# Substitutions in a minibinder against cyclic pyranopterin monophosphate synthase

The target is cyclic pyranopterin monophosphate synthase from Xanthomonas campestris pv. campestris, an enzyme of molybdenum cofactor biosynthesis. The site combines an exposed β-strand edge, rich in charged side chains, with a neighboring helix that offers nonpolar surface.

Target sequence: MPAKTTSARLTHLDDAGLPTMVDVSDKQVTARSATAESRVHFPAAVAAQLRANGLRSAKGGIVETAVIAGTMAVKRTHELIPFCHPLPIDGCRFEIDWAGAHVLQIVCTVRCVHRTGVEMEALTGASVAALTVYDMCKALSHSMRIGPTKLLSKRGGKRDIGAAR

The 94-residue minibinder pairs its first strand with that edge and lays its first two helices against the target helix.

Starting sequence: GADRVIVEFNLARYPKLDYATLFAFYLAVSREDGAPLSPDVAAWLRRATAAELGLSDGEVERLVERAAARVDFDGADDADSDSPVRIRREPRPS

The predicted pose of the binder on its target:
């Protein structure tokens, strides 16, 4: 089955007005990176418990499990987001830290050398890591919230956005 | 306060973000912390690694054991490290 049938044909037309193959021909292969965040908000009692036990749950260690899930999501973004193409990911970094007494911040940075950026990969990684934290803690409370999820920076495309992390 | 945790995969030397690297990371953290693996997560990682690489369970076990032994905890900023993954735990300033 040709991989090019739907997404590549929606964005560009040839001189005859017909859809063309892959629409990245005018872009340079460069080192590209993107950093995204998501956050998990806990009730005070849950946050205190997680701080006291070093981010462990009945299901195991929260940090390592969230990193596994987030990294899988980065790797599989093209399987989840219809307009994303497979990319050869060169780097993947997670930072997990409390951003206040009751908020856990998850930051995902992705790098590649390619004609397209990795902002969707970074956003997907941060999002799925946050969902994993939620899932591992849901026995403690159903009052947790996830968000915001947002792009913090990107580099190496036509325009850079935000500060590098 | 709780420590900031940074996990960084070294894909310049391990050219795929593959399930073996994730399994090695998981096993290494389990050993460093003295905490058992979740059987469900470990089984999933083993199966995913075997399928991705076309390896038997024994081959997966040997590969992941070698890779886990090379995971770097709180190591120096050595850009030439052969570690598949580096893990830092930094104290938060008050």
């Amino acid at each position: 089955m040709p991989a090019k049938t739907t997404s590549a044909r929606l964005t560009h037309l040839d001189d005859a007005g017909l859809p063309t193959m892959v629409d990245v021909s005018d872009k340079q292969v460069t080192a590209r990176s993107a950093t995204a965040e998501s956050r998990v908000h806990f009730p005070a009692a849950v946050a205190a418990q997680l701080r006291a036990n070093g981010l462990r749950s009945a299901k195991g260690g929260i940090v390592e499990t969230a990193v596994i899930a987030g990294t899988m999501a980065v790797k599989r973004t093209h399987e989840l987001i219809p307009f994303c193409h497979p990319l050869p990911i060169d780097g993947c970094r997670f930072e997990i830290d409390w951003a206040g007494a009751h908020v856990l911040q998850i930051v995902c940075t992705v790098r590649c050398v390619h004609r397209t950026g990795v902002e969707m990969e970074a956003l997907t990684g941060a999002s799925v890591a946050a969902l994993t934290v939620y899932d591992m803690c849901k026995a403690l409370s159903h009052s947790m919230r996830i968000g915001p999820t947002k792009l913090l920076s990107k580099r190496g495309g036509k325009r850079d956005i935000g500060a590098a992390r | 306060g709780a420590d900031r945790v940074i996990v960084e995969f070294n894909l310049a030397r391990y050219p795929k973000l593959d399930y073996a690297t994730l399994f090695a990371f998981y096993l290494a953290v389990s050993r460093e912390d003295g905490a058992p693996l979740s059987p469900d997560v470990a089984a999933w990682l083993r199966r995913a690694t075997a399928a991705e690489l076309g390896l038997s369970d024994g081959e997966v076990e040997r590969l992941v054991e070698r890779a886990a032994a090379r995971v770097d905890f709180d190591g120096a900023d050595d850009a030439d490290s052969d570690s598949p993954v580096r893990i830092r735990r930094e104290p938060r300033p008050s």

Every structure, gain, loss and neutral result described here comes from computation, not measurement. Each mutant is built on and compared with the working design, the best sequence up to that point.

## The first helix and nearby loops

The first mutant combines Leu17→Gln with Leu22→Phe, and predicted affinity falls sharply. Binder Leu22 originally rests against target Thr71, while Leu17, in the preceding loop, has no lasting target contact. The mutant cannot be placed reliably on the target, so its contacts are unknown. A bulky ring may crowd the interface, or glutamine may unsettle the binder's fold, but the effects cannot be separated. Both leucines stay.

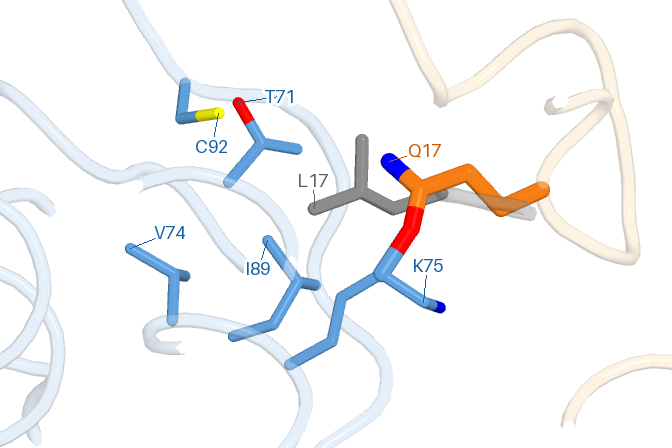
Leu17→Gln, with the old side chain in gray, the new one in orange, and target residues including Thr71, Lys75 and Ile89 in blue. Dashes in these pictures mark polar contacts in a single prediction; the discussion ignores those that don't recur across predictions.

Phe25→Tyr is predicted to strengthen binding and enters the working design. Either ring lies against Glu64, Val67 and Ile68 of the target helix. The added hydroxyl finds no new partner, so the contacts leave the gain unexplained.

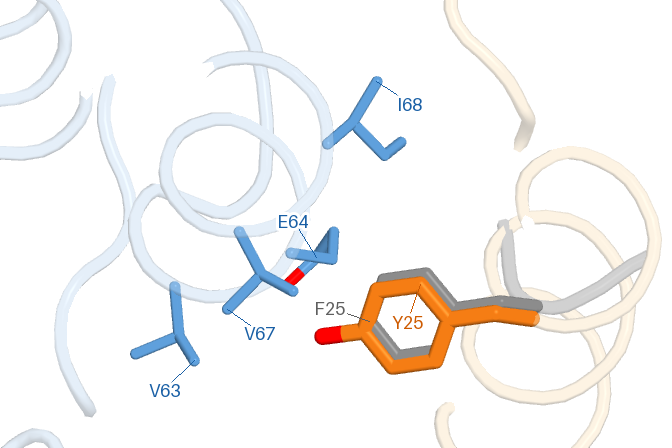
Phe25→Tyr beside target Val63, Glu64, Val67 and Ile68.

With Asp18→Phe, Tyr25→Phe and Ala35→Arg together, computed binding goes up. Binder Asp18 only grazes target Lys75, whereas Phe18 covers Thr71, Met72 and Lys75, plausibly burying their nonpolar portions. In a binder loop, Arg35 meets target Arg56 more fully than alanine does, despite their shared positive charge. Position 25 keeps its partners, and binder Glu8 loses a salt bridge to target Arg111. Phe18 offers an appealing explanation but is not tested alone. All three substitutions are carried forward.

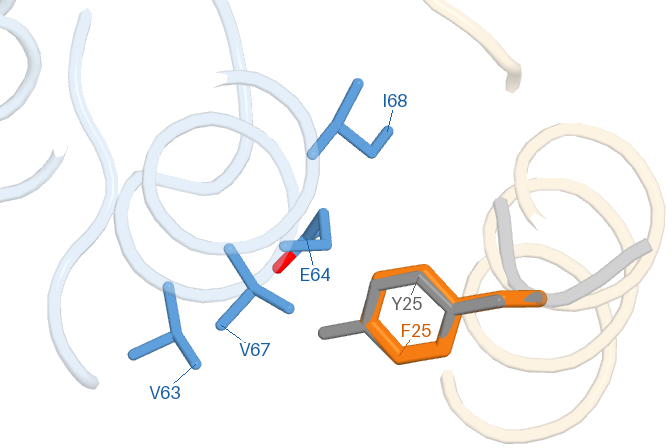
Tyr25→Phe with target Val63, Glu64, Val67 and Ile68.

## The paired strand and the helix face

Ile6→Asn with Tyr26→His brings a predicted loss, and neither is kept. On the binder strand, Asn6 lies against target Arg93 and Glu95, as isoleucine does. On the first helix, His26 still touches target Ile68 but trades tyrosine's packing against Glu64 for a hydrogen bond. Asparagine is generally a poor strand former and histidine offers a smaller ring, so either could be responsible.

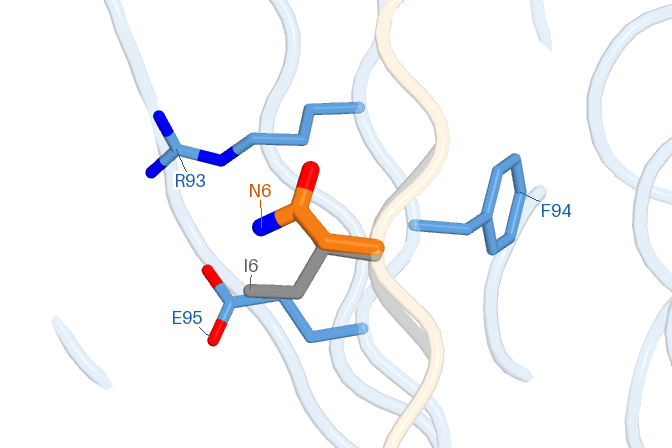
Ile6→Asn opposite target Arg93, Phe94 and Glu95.

Pairing Ile6→Thr with Phe25→Tyr leaves predicted affinity about level, and the working design stands. Threonine, β-branched like isoleucine, preserves the contacts with target Arg93 and Glu95, while Tyr25 occupies the usual helix patch. Tyrosine's earlier advantage does not show in this combination, a reminder that a gain may depend on the surrounding sequence.

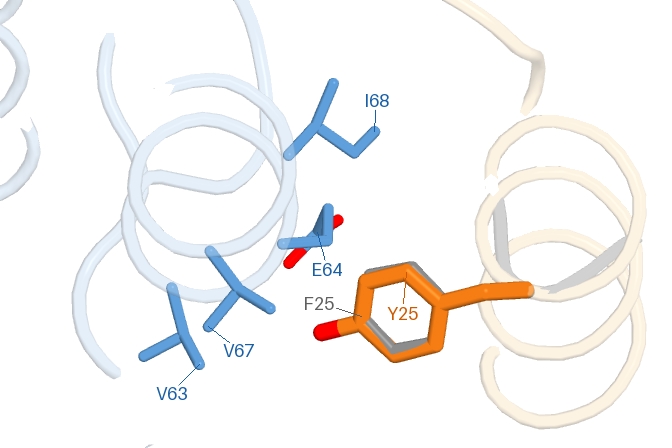
Phe25→Tyr facing target Glu64, Val67 and Ile68.

## The chain ends and a flanking loop

Ala2→Trp and Arg92→Tyr make little difference to computed binding. Binder Trp2 retains alanine's contact with target Trp98 and adds Arg51. At the binder's other end, Arg92 only brushes Arg51, whereas Tyr92 leans on target Asp97 and hydrogen-bonds to it. Chain ends are often mobile, which may limit the value of such contacts. Neither substitution is adopted.

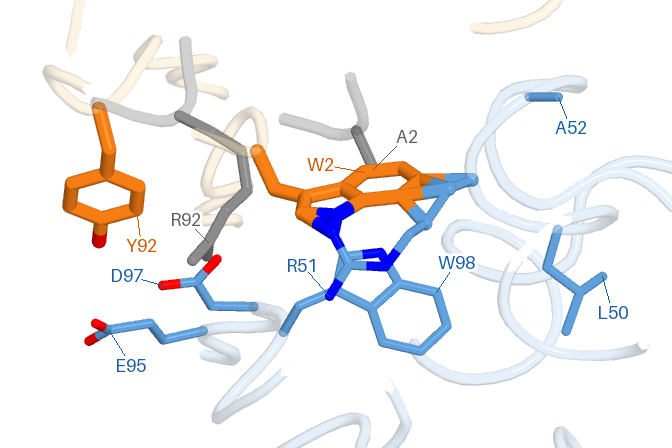
Ala2→Trp and Arg92→Tyr among target residues including Arg51, Asp97 and Trp98.

Ser38→Pro is predicted to be roughly neutral, so serine remains. This binder loop residue skims target Lys59 as serine, and Lys59 and Gly60 as proline. Proline can stiffen a loop, but there may be little to gain where contact is so light.

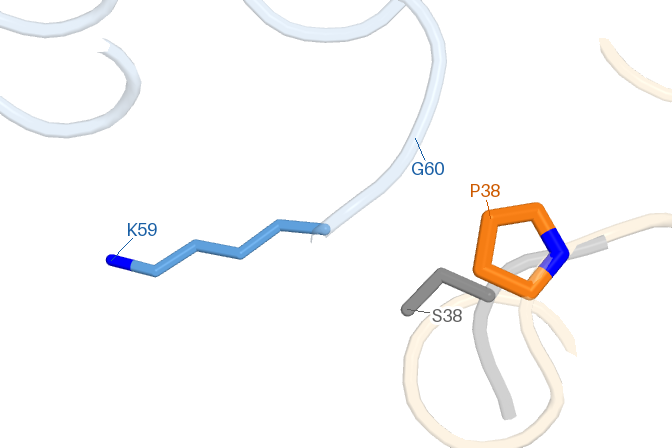
Ser38→Pro near target Lys59 and Gly60.

## Along the strand and across the helices

After Val5→Thr, predicted affinity is essentially unchanged, and valine is retained. Both residues touch target Val63 and form a backbone hydrogen bond with Ile96. Threonine has nearly the shape of valine, and strand pairing uses main-chain atoms, which probably explains the tolerance.

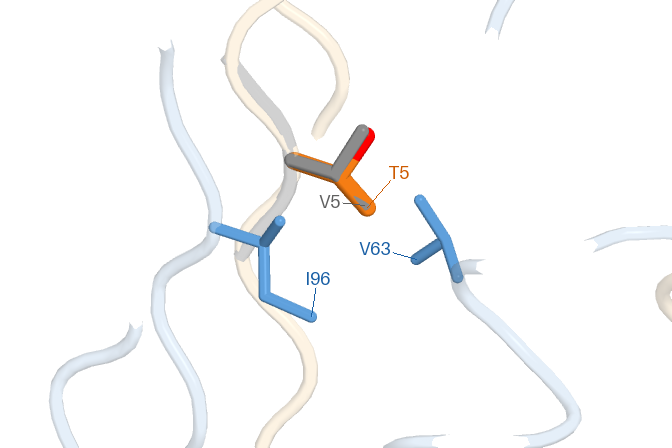
Val5→Thr with target Val63 and Ile96.

Ile6→Thr combined with Val41→Leu gives a slight predicted gain, and both join the working design. Thr6 again keeps isoleucine's contacts with target Arg93 and Glu95. On the binder's second helix, Val41 makes no persistent target contact, while the longer leucine just reaches Thr65 and Ile68. That reach might help, although the contribution of each substitution is unresolved.

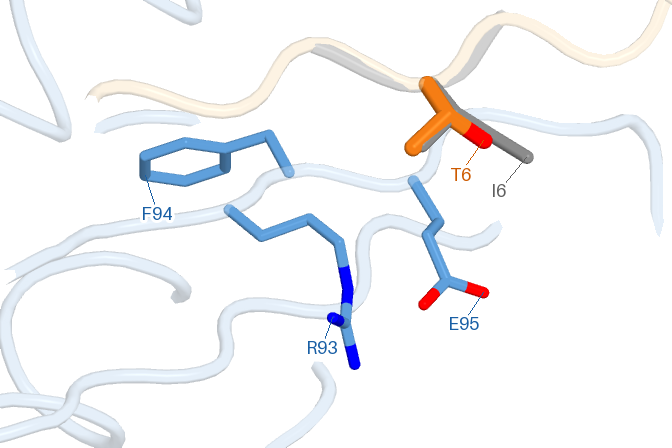
Ile6→Thr alongside target Arg93, Phe94 and Glu95.

Thr6→Ile together with Glu8→Val is predicted to diminish binding, and the pair is set aside. Position 6 keeps its neighbors. In the working design, binder Glu8 both rests against target Arg93 and forms a salt bridge with it; valine maintains the contact but cannot pair with the charge. That is a plausible cost, though undoing Thr6 may contribute.

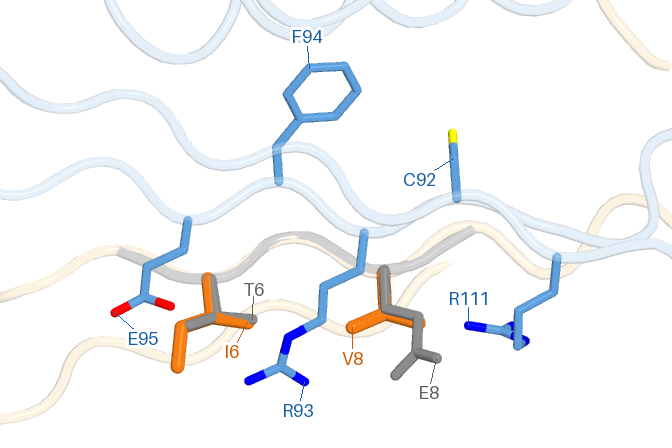
Thr6→Ile and Glu8→Val across from target Arg93, Glu95 and Arg111.

When Glu8→Val accompanies Tyr26→Trp, computed binding goes down. The salt bridge to target Arg93 again disappears. Trp26 touches target Ile68 but gives up tyrosine's contact with Glu64, and binder Leu45 comes away from Ile68, perhaps displaced by the larger ring. Two losses sharing Val8 suggest that glutamate suits this basic part of the target, without isolating its effect. Glu8 and Tyr26 stay.

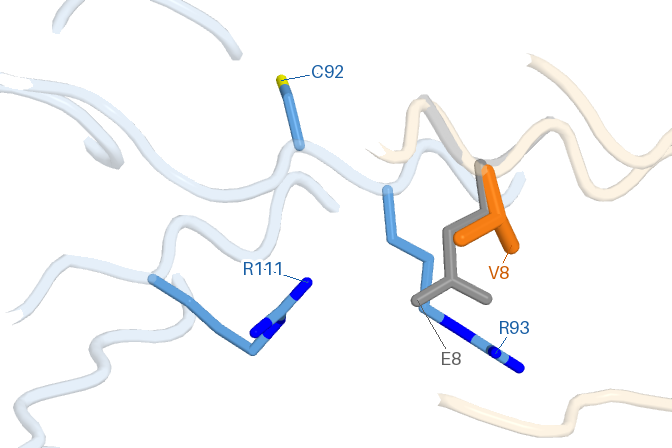
Glu8→Val next to target Cys92, Arg93 and Arg111.

## The helix patch and the rim

Phe25→Tyr plus Arg35→Leu has no appreciable effect on predicted affinity and is not carried forward. The ring at 25 keeps its partners. Leu35 stays against target Arg56 without the like charge, and binder Asp33 forms a salt bridge with that arginine. Meanwhile, binder Arg4 loses its bridge to target Glu95, so the changes may offset each other.

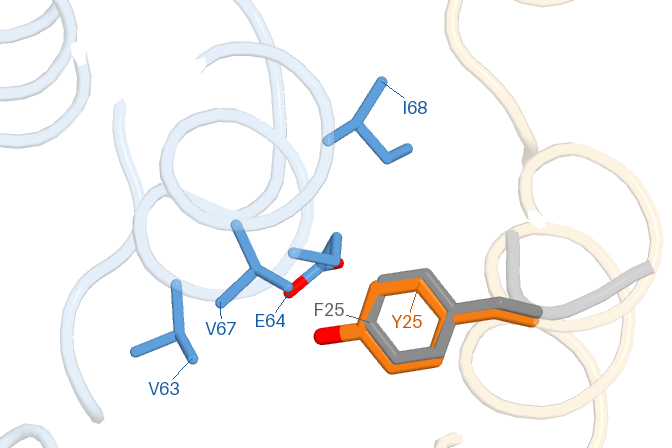
Phe25→Tyr against target Val63, Glu64, Val67 and Ile68.

Computed binding holds about steady with Pro91→Arg. Neither residue engages the target consistently from the binder's tail, so the new charge apparently has no partner there. Proline stays.

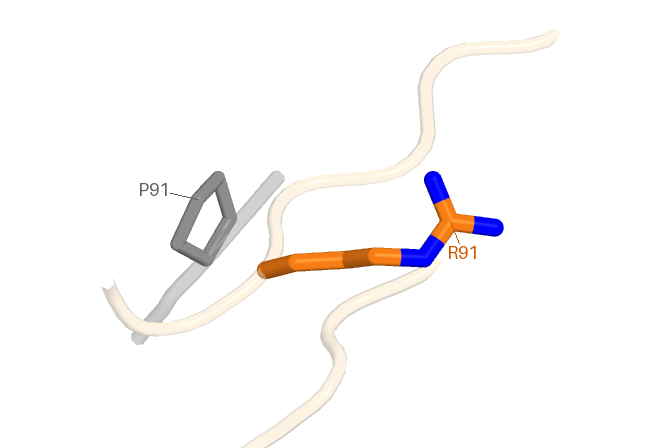
Pro91→Arg, with no target residue close enough to be drawn.

Arg35→Trp and Ser38→Trp yield neither a clear predicted gain nor a loss, leaving the working design as it is. Trp35 takes over the contact with target Arg56, and Trp38 settles against Ala58 and Lys59, where serine has only a glancing contact with the lysine. Extra bulk on this probably exposed loop seems to add little.

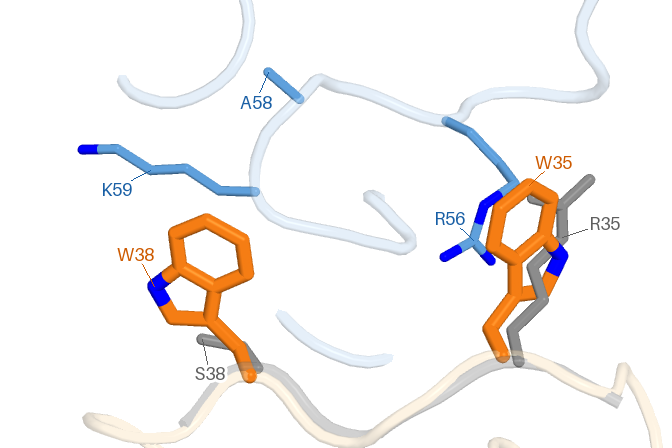
Arg35→Trp and Ser38→Trp by target Arg56, Ala58 and Lys59.

## The whole interface

The best design overall carries Ile6→Thr, Asp18→Phe, Ala35→Arg and Val41→Leu, and its predicted affinity is far above that of the start. Its interface is modelled with confidence.

Final sequence: GADRVTVEFNLARYPKLFYATLFAFYLAVSREDGRPLSPDLAAWLRRATAAELGLSDGEVERLVERAAARVDFDGADDADSDSPVRIRREPRPS

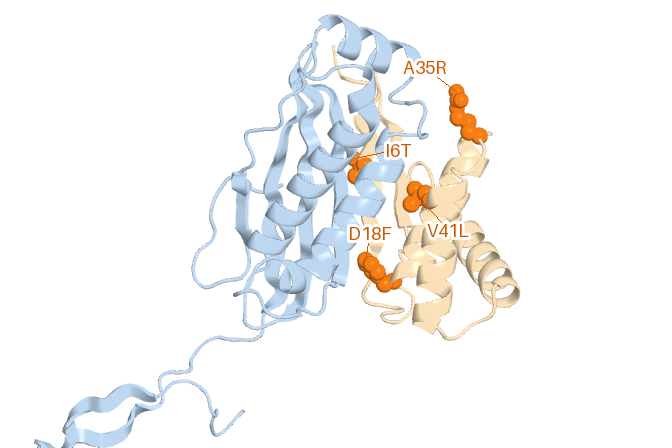
The final complex, with the target in pale blue, the binder in pale orange, and side chains that differ from the start as orange spheres.

The predictions favor a binder that extends the target's sheet and covers the adjacent helix. Binder Val5, Val7, Phe9, Leu11 and Ala12 make backbone hydrogen bonds along the target edge from Ile96 to Asp90 while supplying nonpolar packing. Position 6 accepts β-branched threonine or isoleucine, and complementary charges line the strand, with binder Arg4 meeting target Glu95 and binder Glu8 meeting target Arg93.

Against the target helix from Glu64 to Arg76, the favored binder surface is aromatic and aliphatic: Phe18, Tyr19, Leu22, phenylalanine or tyrosine at 25, and Tyr26, supported by Trp44, Leu45 and, marginally, Leu41.

The predictions argue most strongly against Gln17 with Phe22, and also against Asn6 with His26 and both combinations containing Val8, one of which includes Trp26. Large aromatics at the chain ends or in the loop at 35 and 38 add contacts without a predicted gain, so the priority is to preserve the paired strand, its matching charges and the nonpolar cover over the helix.